Mutating a nanobody against a response regulator receiver protein

The target is a response regulator receiver protein from Syntrophobacter fumaroxidans.

Target sequence: MRSFGGLRAGFQGVVMALVLVLDDERDACQLMARIISSFGHEVKAFTDSEEALKWVTRVEPDLALLDVGLRGSYGIDVVDRFLRIRPKLKAILITGYPSMATAGEAFHSGTLDLLVKPVELDELEARVRLALGLIK

Starting nanobody, numbered sequentially rather than by antibody convention: QVQLQESGGGLVQAGGSLRLSCAASGYTSSNNYMGWYRQAPGKEREFVAAIIGNRPIDYADSVKGRFTISRDNAKNTVYLQMNSLKPEDTAVYYCAAVPFLYSGEFYWGQGTQVTVSS

Predicted starting complex, target first:
Amino acid sequence: MRSFGGLRAGFQGVVMALVLVLDDERDACQLMARIISSFGHEVKAFTDSEEALKWVTRVEPDLALLDVGLRGSYGIDVVDRFLRIRPKLKAILITGYPSMATAGEAFHSGTLDLLVKPVELDELEARVRLALGLIK
Amino acid sequence: QVQLQESGGGLVQAGGSLRLSCAASGYTSSNNYMGWYRQAPGKEREFVAAIIGNRPIDYADSVKGRFTISRDNAKNTVYLQMNSLKPEDTAVYYCAAVPFLYSGEFYWGQGTQVTVSS
Repeated sequence: MRSFGGLRAGFQGVVMALVLVLDDERDACQLMARIISSFGHEVKAFTDSEEALKWVTRVEPDLALLDVGLRGSYGIDVVDRFLRIRPKLKAILITGYPSMATAGEAFHSGTLDLLVKPVELDELEARVRLALGLIK
Repeated sequence: QVQLQESGGGLVQAGGSLRLSCAASGYTSSNNYMGWYRQAPGKEREFVAAIIGNRPIDYADSVKGRFTISRDNAKNTVYLQMNSLKPEDTAVYYCAAVPFLYSGEFYWGQGTQVTVSS
């Protein structure tokens, strides 16, 4: 449901959210940050999981995008650590190892979504919008 | 196999213009990320401009208003129009492609030298 008066603050006309991006590959991390920014959101990007974890103790993002190019089981461990700090944090885990998907409570509660590499741009945008509650 | 071939580099006086080209082969897609990066001697490679499909999505602050990225899908070629060049723009310019977003692989060209003399 959209009307002219339904435009949100910001130049993009969409809800501006704060999205954490974590990817230990600098070029890939910056790529993702540019893409998420092009969707109209603010991005805080990290290549080091410890720095990202420290940051979330002080700031609660609306969404975390975690790239499991950090290696499969390592990516799941990082998700667990984020959720210990912020139990209700919404997260998308991007992985080339789909068989490592967690069947735990985070996944059941809808706090963790899984995107399997390779990821199409329109799929990424749709999943980000879904996680942020912008679509059903 | 994705391969990227840059061309159009050279020596130019400050204030001049160059147009870089990046022809992609072994892969065709209108919806993937392509971009330009540059590396000056002794510095890390830095982002210059990016395009998805035919839509430019970002420029480095240092080049906004002077550089324009564009794409010719018929030739599977991405361009960087560089105007009002400055000595600080001297670098090797690399084309990059990510055929599938977050496929885990950037494909890089060999680079083309741009030298801007004062």

None of these binders has been made or assayed; structures and outcomes alike are predictions.

1. Problem: In the binder's CDR3 loop, L101 rests against target I35 and L121 and forms a backbone hydrogen bond with V119. What does L101→G do to binding? Solution: It greatly strengthens predicted binding, and the variant becomes the reference, the design that subsequent mutations build on. G101 only grazes the target, while binder Y102 takes over the V119 bond and meets target L31. Glycine's flexibility may let its neighbour settle into place.

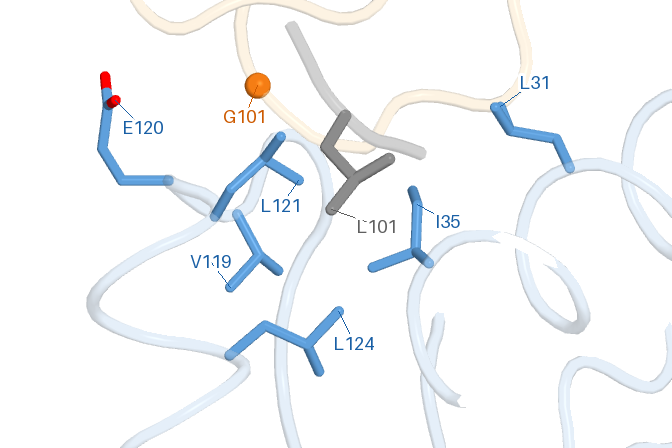
L101→G near target I35, V119 and L121, with the old side chain gray, the new one orange and target residues blue. Each close-up shows one of several predicted models, with close polar atoms joined by dashes; the description keeps to bonds found in a majority of the models.

2. Problem: Binder Y102 also hydrogen-bonds to target D23 and D67 and contacts M32, I94 and K117; binder F106 lies against target D27 and L31. Does Y102→L/F106→K show enhanced affinity over the reference? Solution: No, predicted affinity is sharply diminished. No reliable pose emerges, though lysine may be a poor partner for the target's nonpolar L31.

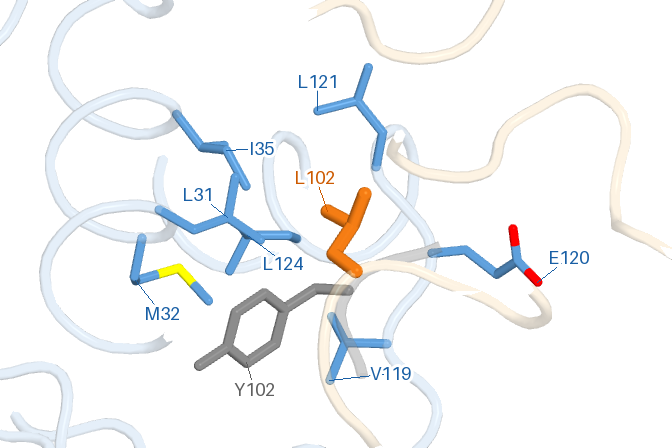
Y102→L with target L31, I35, V119 and L121.

3. Problem: Binder Y33 and Y102 both touch target L31. Would Y33→S/Y102→L tighten or loosen the grip? Solution: Neither, the prediction suggests, and the reference stays. The binder shifts, and S33 scarcely reaches L31. L102 keeps the V119 backbone bond and nestles among target I35, L121 and L124, perhaps offsetting the lost tyrosine contacts.

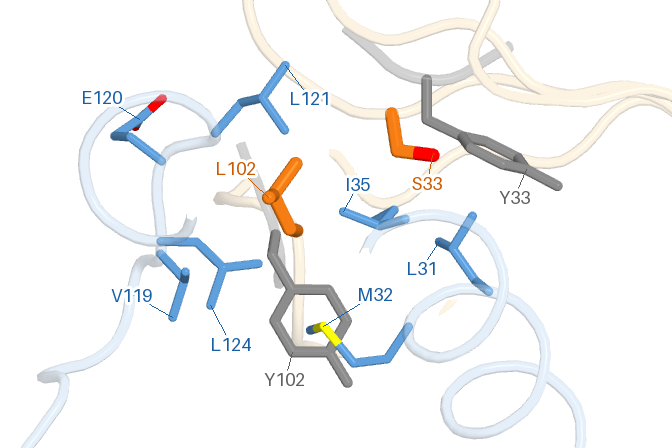
Y33→S/Y102→L with target L31, I35, L121 and L124.

4. Problem: Binder N31 hydrogen-bonds to target D122, and binder S103 brushes target K117 and P118. After N31→D/S103→R, does the nanobody bind more or less avidly? Solution: Far less avidly, by prediction, with no dependable pose. Either mutation could bring like charges together: aspartate near D122, arginine near K117.

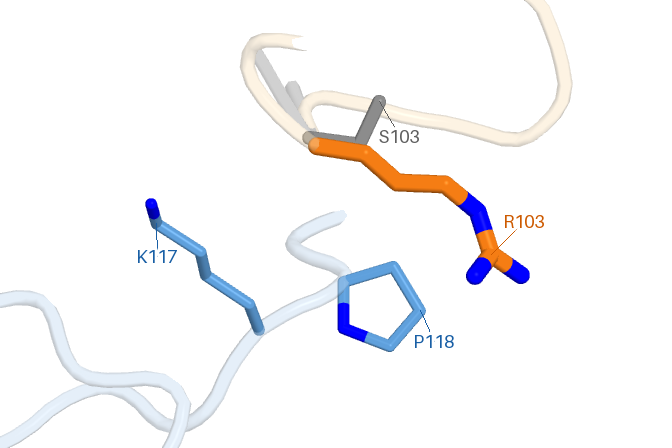
S103→R with target K117 and P118.

5. Problem: Binder Y59 in CDR2 has no stable contact, F100 skims target P118, and Y102 bonds to target D23 and D67. What does Y59→P/F100→G/Y102→L do to binding? Solution: It weakens predicted binding. In a shifted pose, L102 reaches target I35 and L121, and binder R55 pairs with target E125. However, binder D58 loses its salt bridge to target R34, and binder V98 leaves target L31. These losses may outweigh the gains.

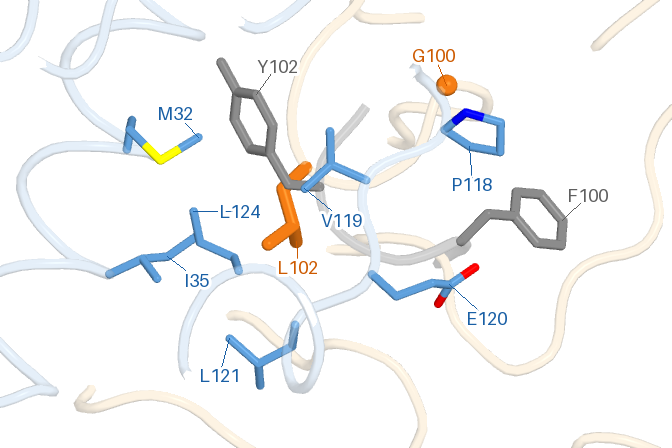
F100→G/Y102→L with target I35, P118, V119 and L121.

6. Problem: Binder Y102 lies against target L31, M32 and I94, while binder G104 grazes target A28 and L31. Does Y102→N/G104→S enhance affinity over the reference? Solution: No, computed affinity is greatly diminished. N102 only brushes target K117 and V119, and S104 only E25 and K117. Asparagine is probably too small and polar to replace the ring.

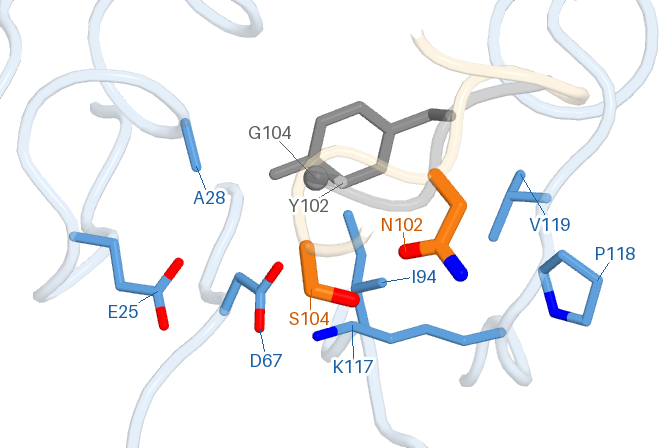
Y102→N/G104→S with target E25, D67, I94 and K117.

7. Problem: Binder G101 lightly touches target V119, E120 and L121. Would G101→A tighten or loosen the grip? Solution: Loosen it, in the model, although A101 gains contact with target E120, L121 and L124. Like the original leucine, it bonds to the V119 backbone, suggesting that a side chain here encourages a less favorable loop arrangement.

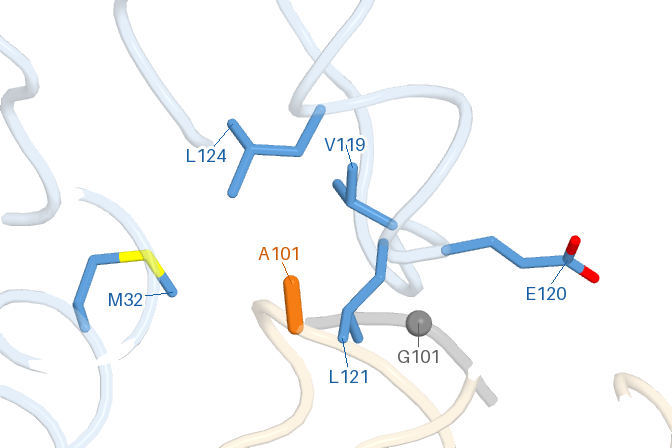
G101→A with target V119, E120, L121 and L124, the old binder overlaid on the new pose.

8. Problem: Binder D58 forms a salt bridge with target R34, V98 touches target L31, and Y102 bonds to target D23 and D67. After D58→E/V98→T/Y102→R, is binding more or less avid? Solution: Much less avid, the prediction says. Without a trustworthy pose, contacts cannot explain the loss.

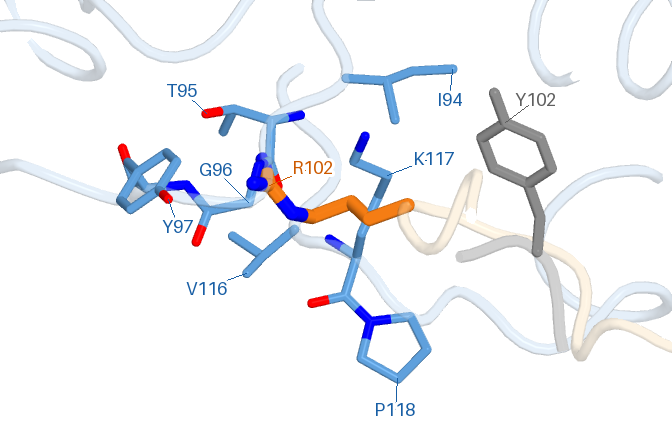
Y102→R overlaid on the earlier design's pose, with target I94, K117 and P118.

9. Problem: Binder Y102 combines those hydrogen bonds with nonpolar contact at target L31, M32 and I94. What does Y102→R alone do to binding? Solution: It severely weakens predicted binding, again leaving the pose uncertain. This mutation is damaging by itself, probably because arginine's charge suits the hydrophobic surroundings poorly despite the nearby aspartates.

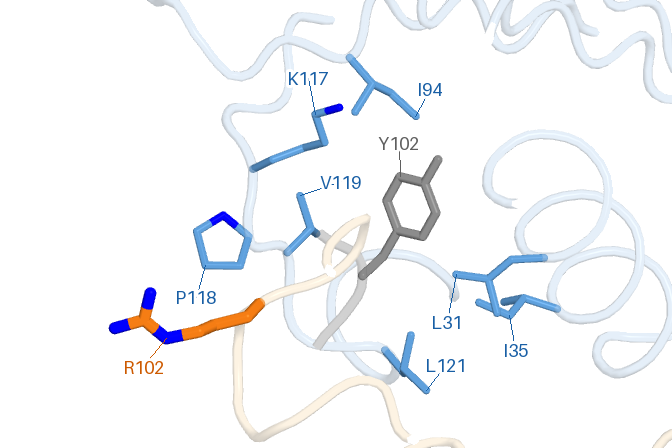
Y102→R overlaid on the earlier design's pose, with target L31, I94 and V119.

10. Problem: Binder Y33 touches target L31, while binder Y59 and E105 lack stable contacts. Does Y33→V/Y59→P/E105→R show enhanced affinity over the reference? Solution: Yes, predicted affinity is enhanced, and this becomes the reference. V33 contacts target L31 and L121, P59's backbone bonds to target R34, and R105 remains unengaged. Framework residues Y37 and E44 reach target D27 and R26 respectively, although binder D58 loses its salt bridge and Y102 leaves L31. The broader footprint may help, but no single mutation can take credit.

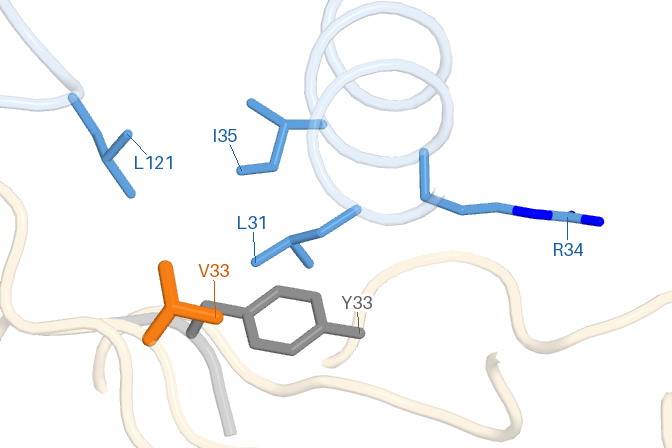
Y33→V with target L31, R34, I35 and L121.

11. Problem: Binder I57 sits against target R34, I35 and S38, D58 grazes R34, and binder F106 covers target D27, A28 and L31. Would I57→W/D58→L/F106→D tighten or loosen the grip? Solution: Loosen it greatly, as modelled. The binder docks differently, with W57 against a patch including target P98, L114 and V116, while L58 and D106 make little or no contact. Tryptophan's bulk or repulsion between D106 and target D27 may disfavor the original site.

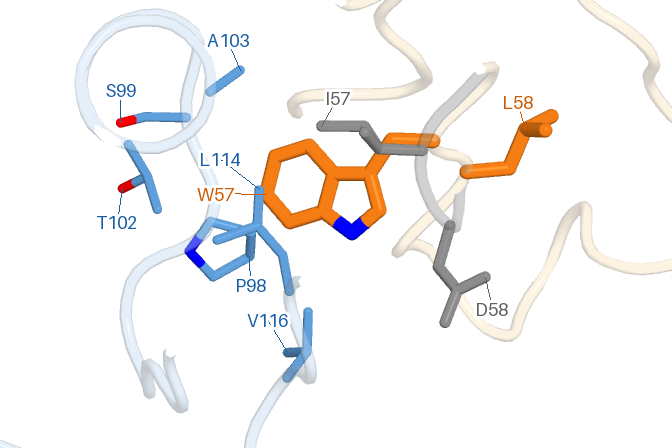
I57→W/D58→L with target P98, L114 and V116, the old binder overlaid on the new pose.

12. Problem: Binder V98 in CDR3 now only brushes target L31. After V98→Y, does the nanobody bind more or less avidly? Solution: Far less avidly, by prediction. Yet Y98 contacts target A28 and L31 and hydrogen-bonds to D67. These gains do not explain the result; the large ring may strain the loop.

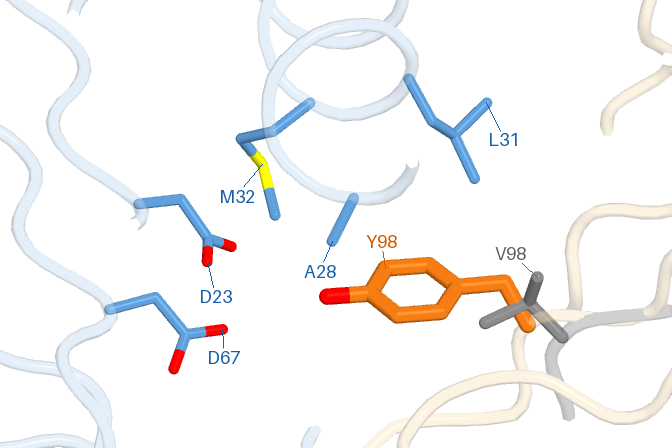
V98→Y with target A28, L31 and D67.

13. Problem: The backbone of binder P59 hydrogen-bonds to target R34. What does P59→E do to binding? Solution: It greatly weakens computed binding. E59 hardly reaches R34 despite their opposite charges, and binder I57 loses target I35 and S38. Proline's rigidity probably helps position this stretch of CDR2.

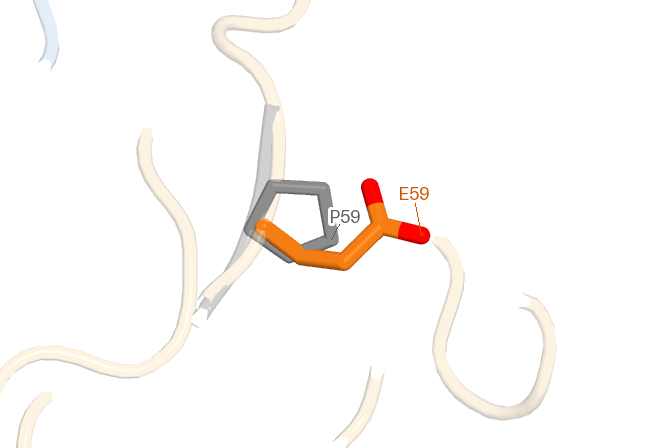
P59→E, with no target residue near enough to draw.

14. Problem: Binder P56 in CDR2 has no stable contact, and in the current reference Y102 only skims target P118. Does P56→I/Y102→L enhance affinity? Solution: Yes, predicted affinity is enhanced, and this becomes the reference. I56 stays unengaged, while L102 fits against target I35, L121 and L124 and bonds to the V119 backbone. Binder I52 also gains target I35, and R55 gains target F39. Leucine may pay off here, unlike earlier, because tyrosine has little contact left to lose, though P56→I could contribute.

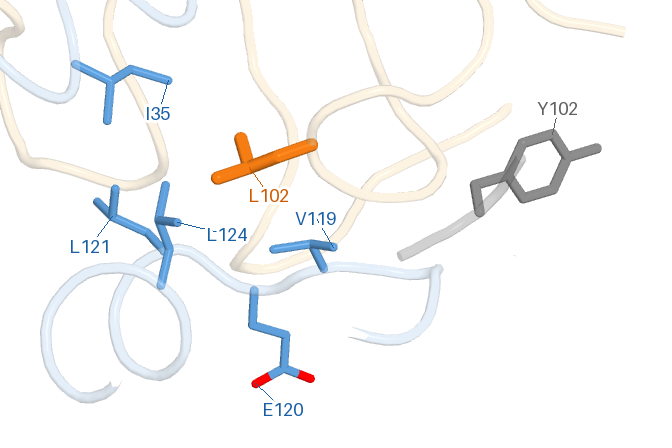
Y102→L with target I35, V119, L121 and L124, the old binder overlaid on the new pose.

15. Problem: Binder N31 now lacks stable contacts, R55 touches target F39 and L121 and forms a salt bridge with E125, and binder F106 covers target D27, A28 and L31. Would N31→R/R55→Y/F106→L tighten or loosen the grip? Solution: Loosen it greatly, in the model. R31 grazes target D122, Y55 engages target S38 and L121 without the salt bridge, and L106 misses target L31. Lost charge pairing and thinner hydrophobic coverage may both matter.

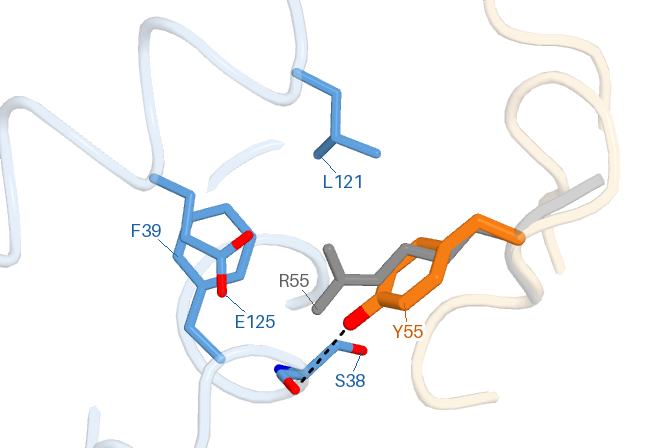
R55→Y with target S38, F39, L121 and E125.

The best design comes from trial 14, carries Y33→V/P56→I/Y59→P/L101→G/Y102→L/E105→R, and is predicted to bind far better than the start.

Final sequence: QVQLQESGGGLVQAGGSLRLSCAASGYTSSNNVMGWYRQAPGKEREFVAAIIGNRIIDPADSVKGRFTISRDNAKNTVYLQMNSLKPEDTAVYYCAAVPFGLSGRFYWGQGTQVTVSS

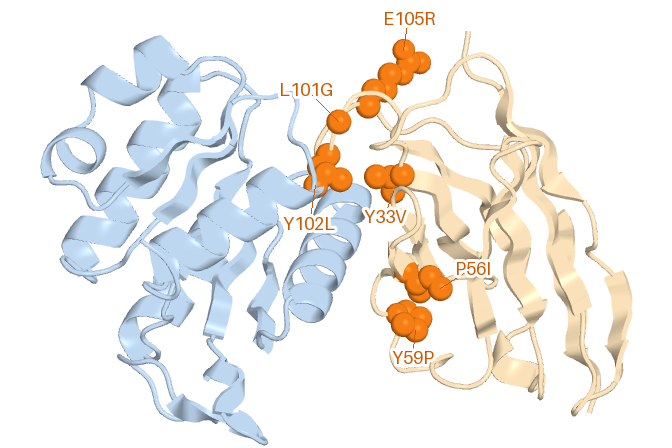
The final complex, with the target pale blue, the binder pale orange and side chains differing from the start as orange spheres.

The predictions favor hydrophobic coverage of the target's helices: binder L102 against target I35, L121 and L124, supported by binder I52 and I57, with V33 and F106 over target L31. They favor flexible glycine at binder position 101, beside the backbone bond from 102 to target V119, and rigid proline at 59, by target R34. Around this core, binder E44, R45, R55 and D61 form salt bridges with target R26, D27, E125 and R34 respectively.

In the binder, the predictions disfavor leucine or alanine at 101, arginine at 102, tyrosine at 98 and glutamate at 59. Variants replacing F106 or R55, or placing asparagine at 102, also fare poorly, though those mutations are never isolated. Extra contacts alone do not ensure better predicted binding.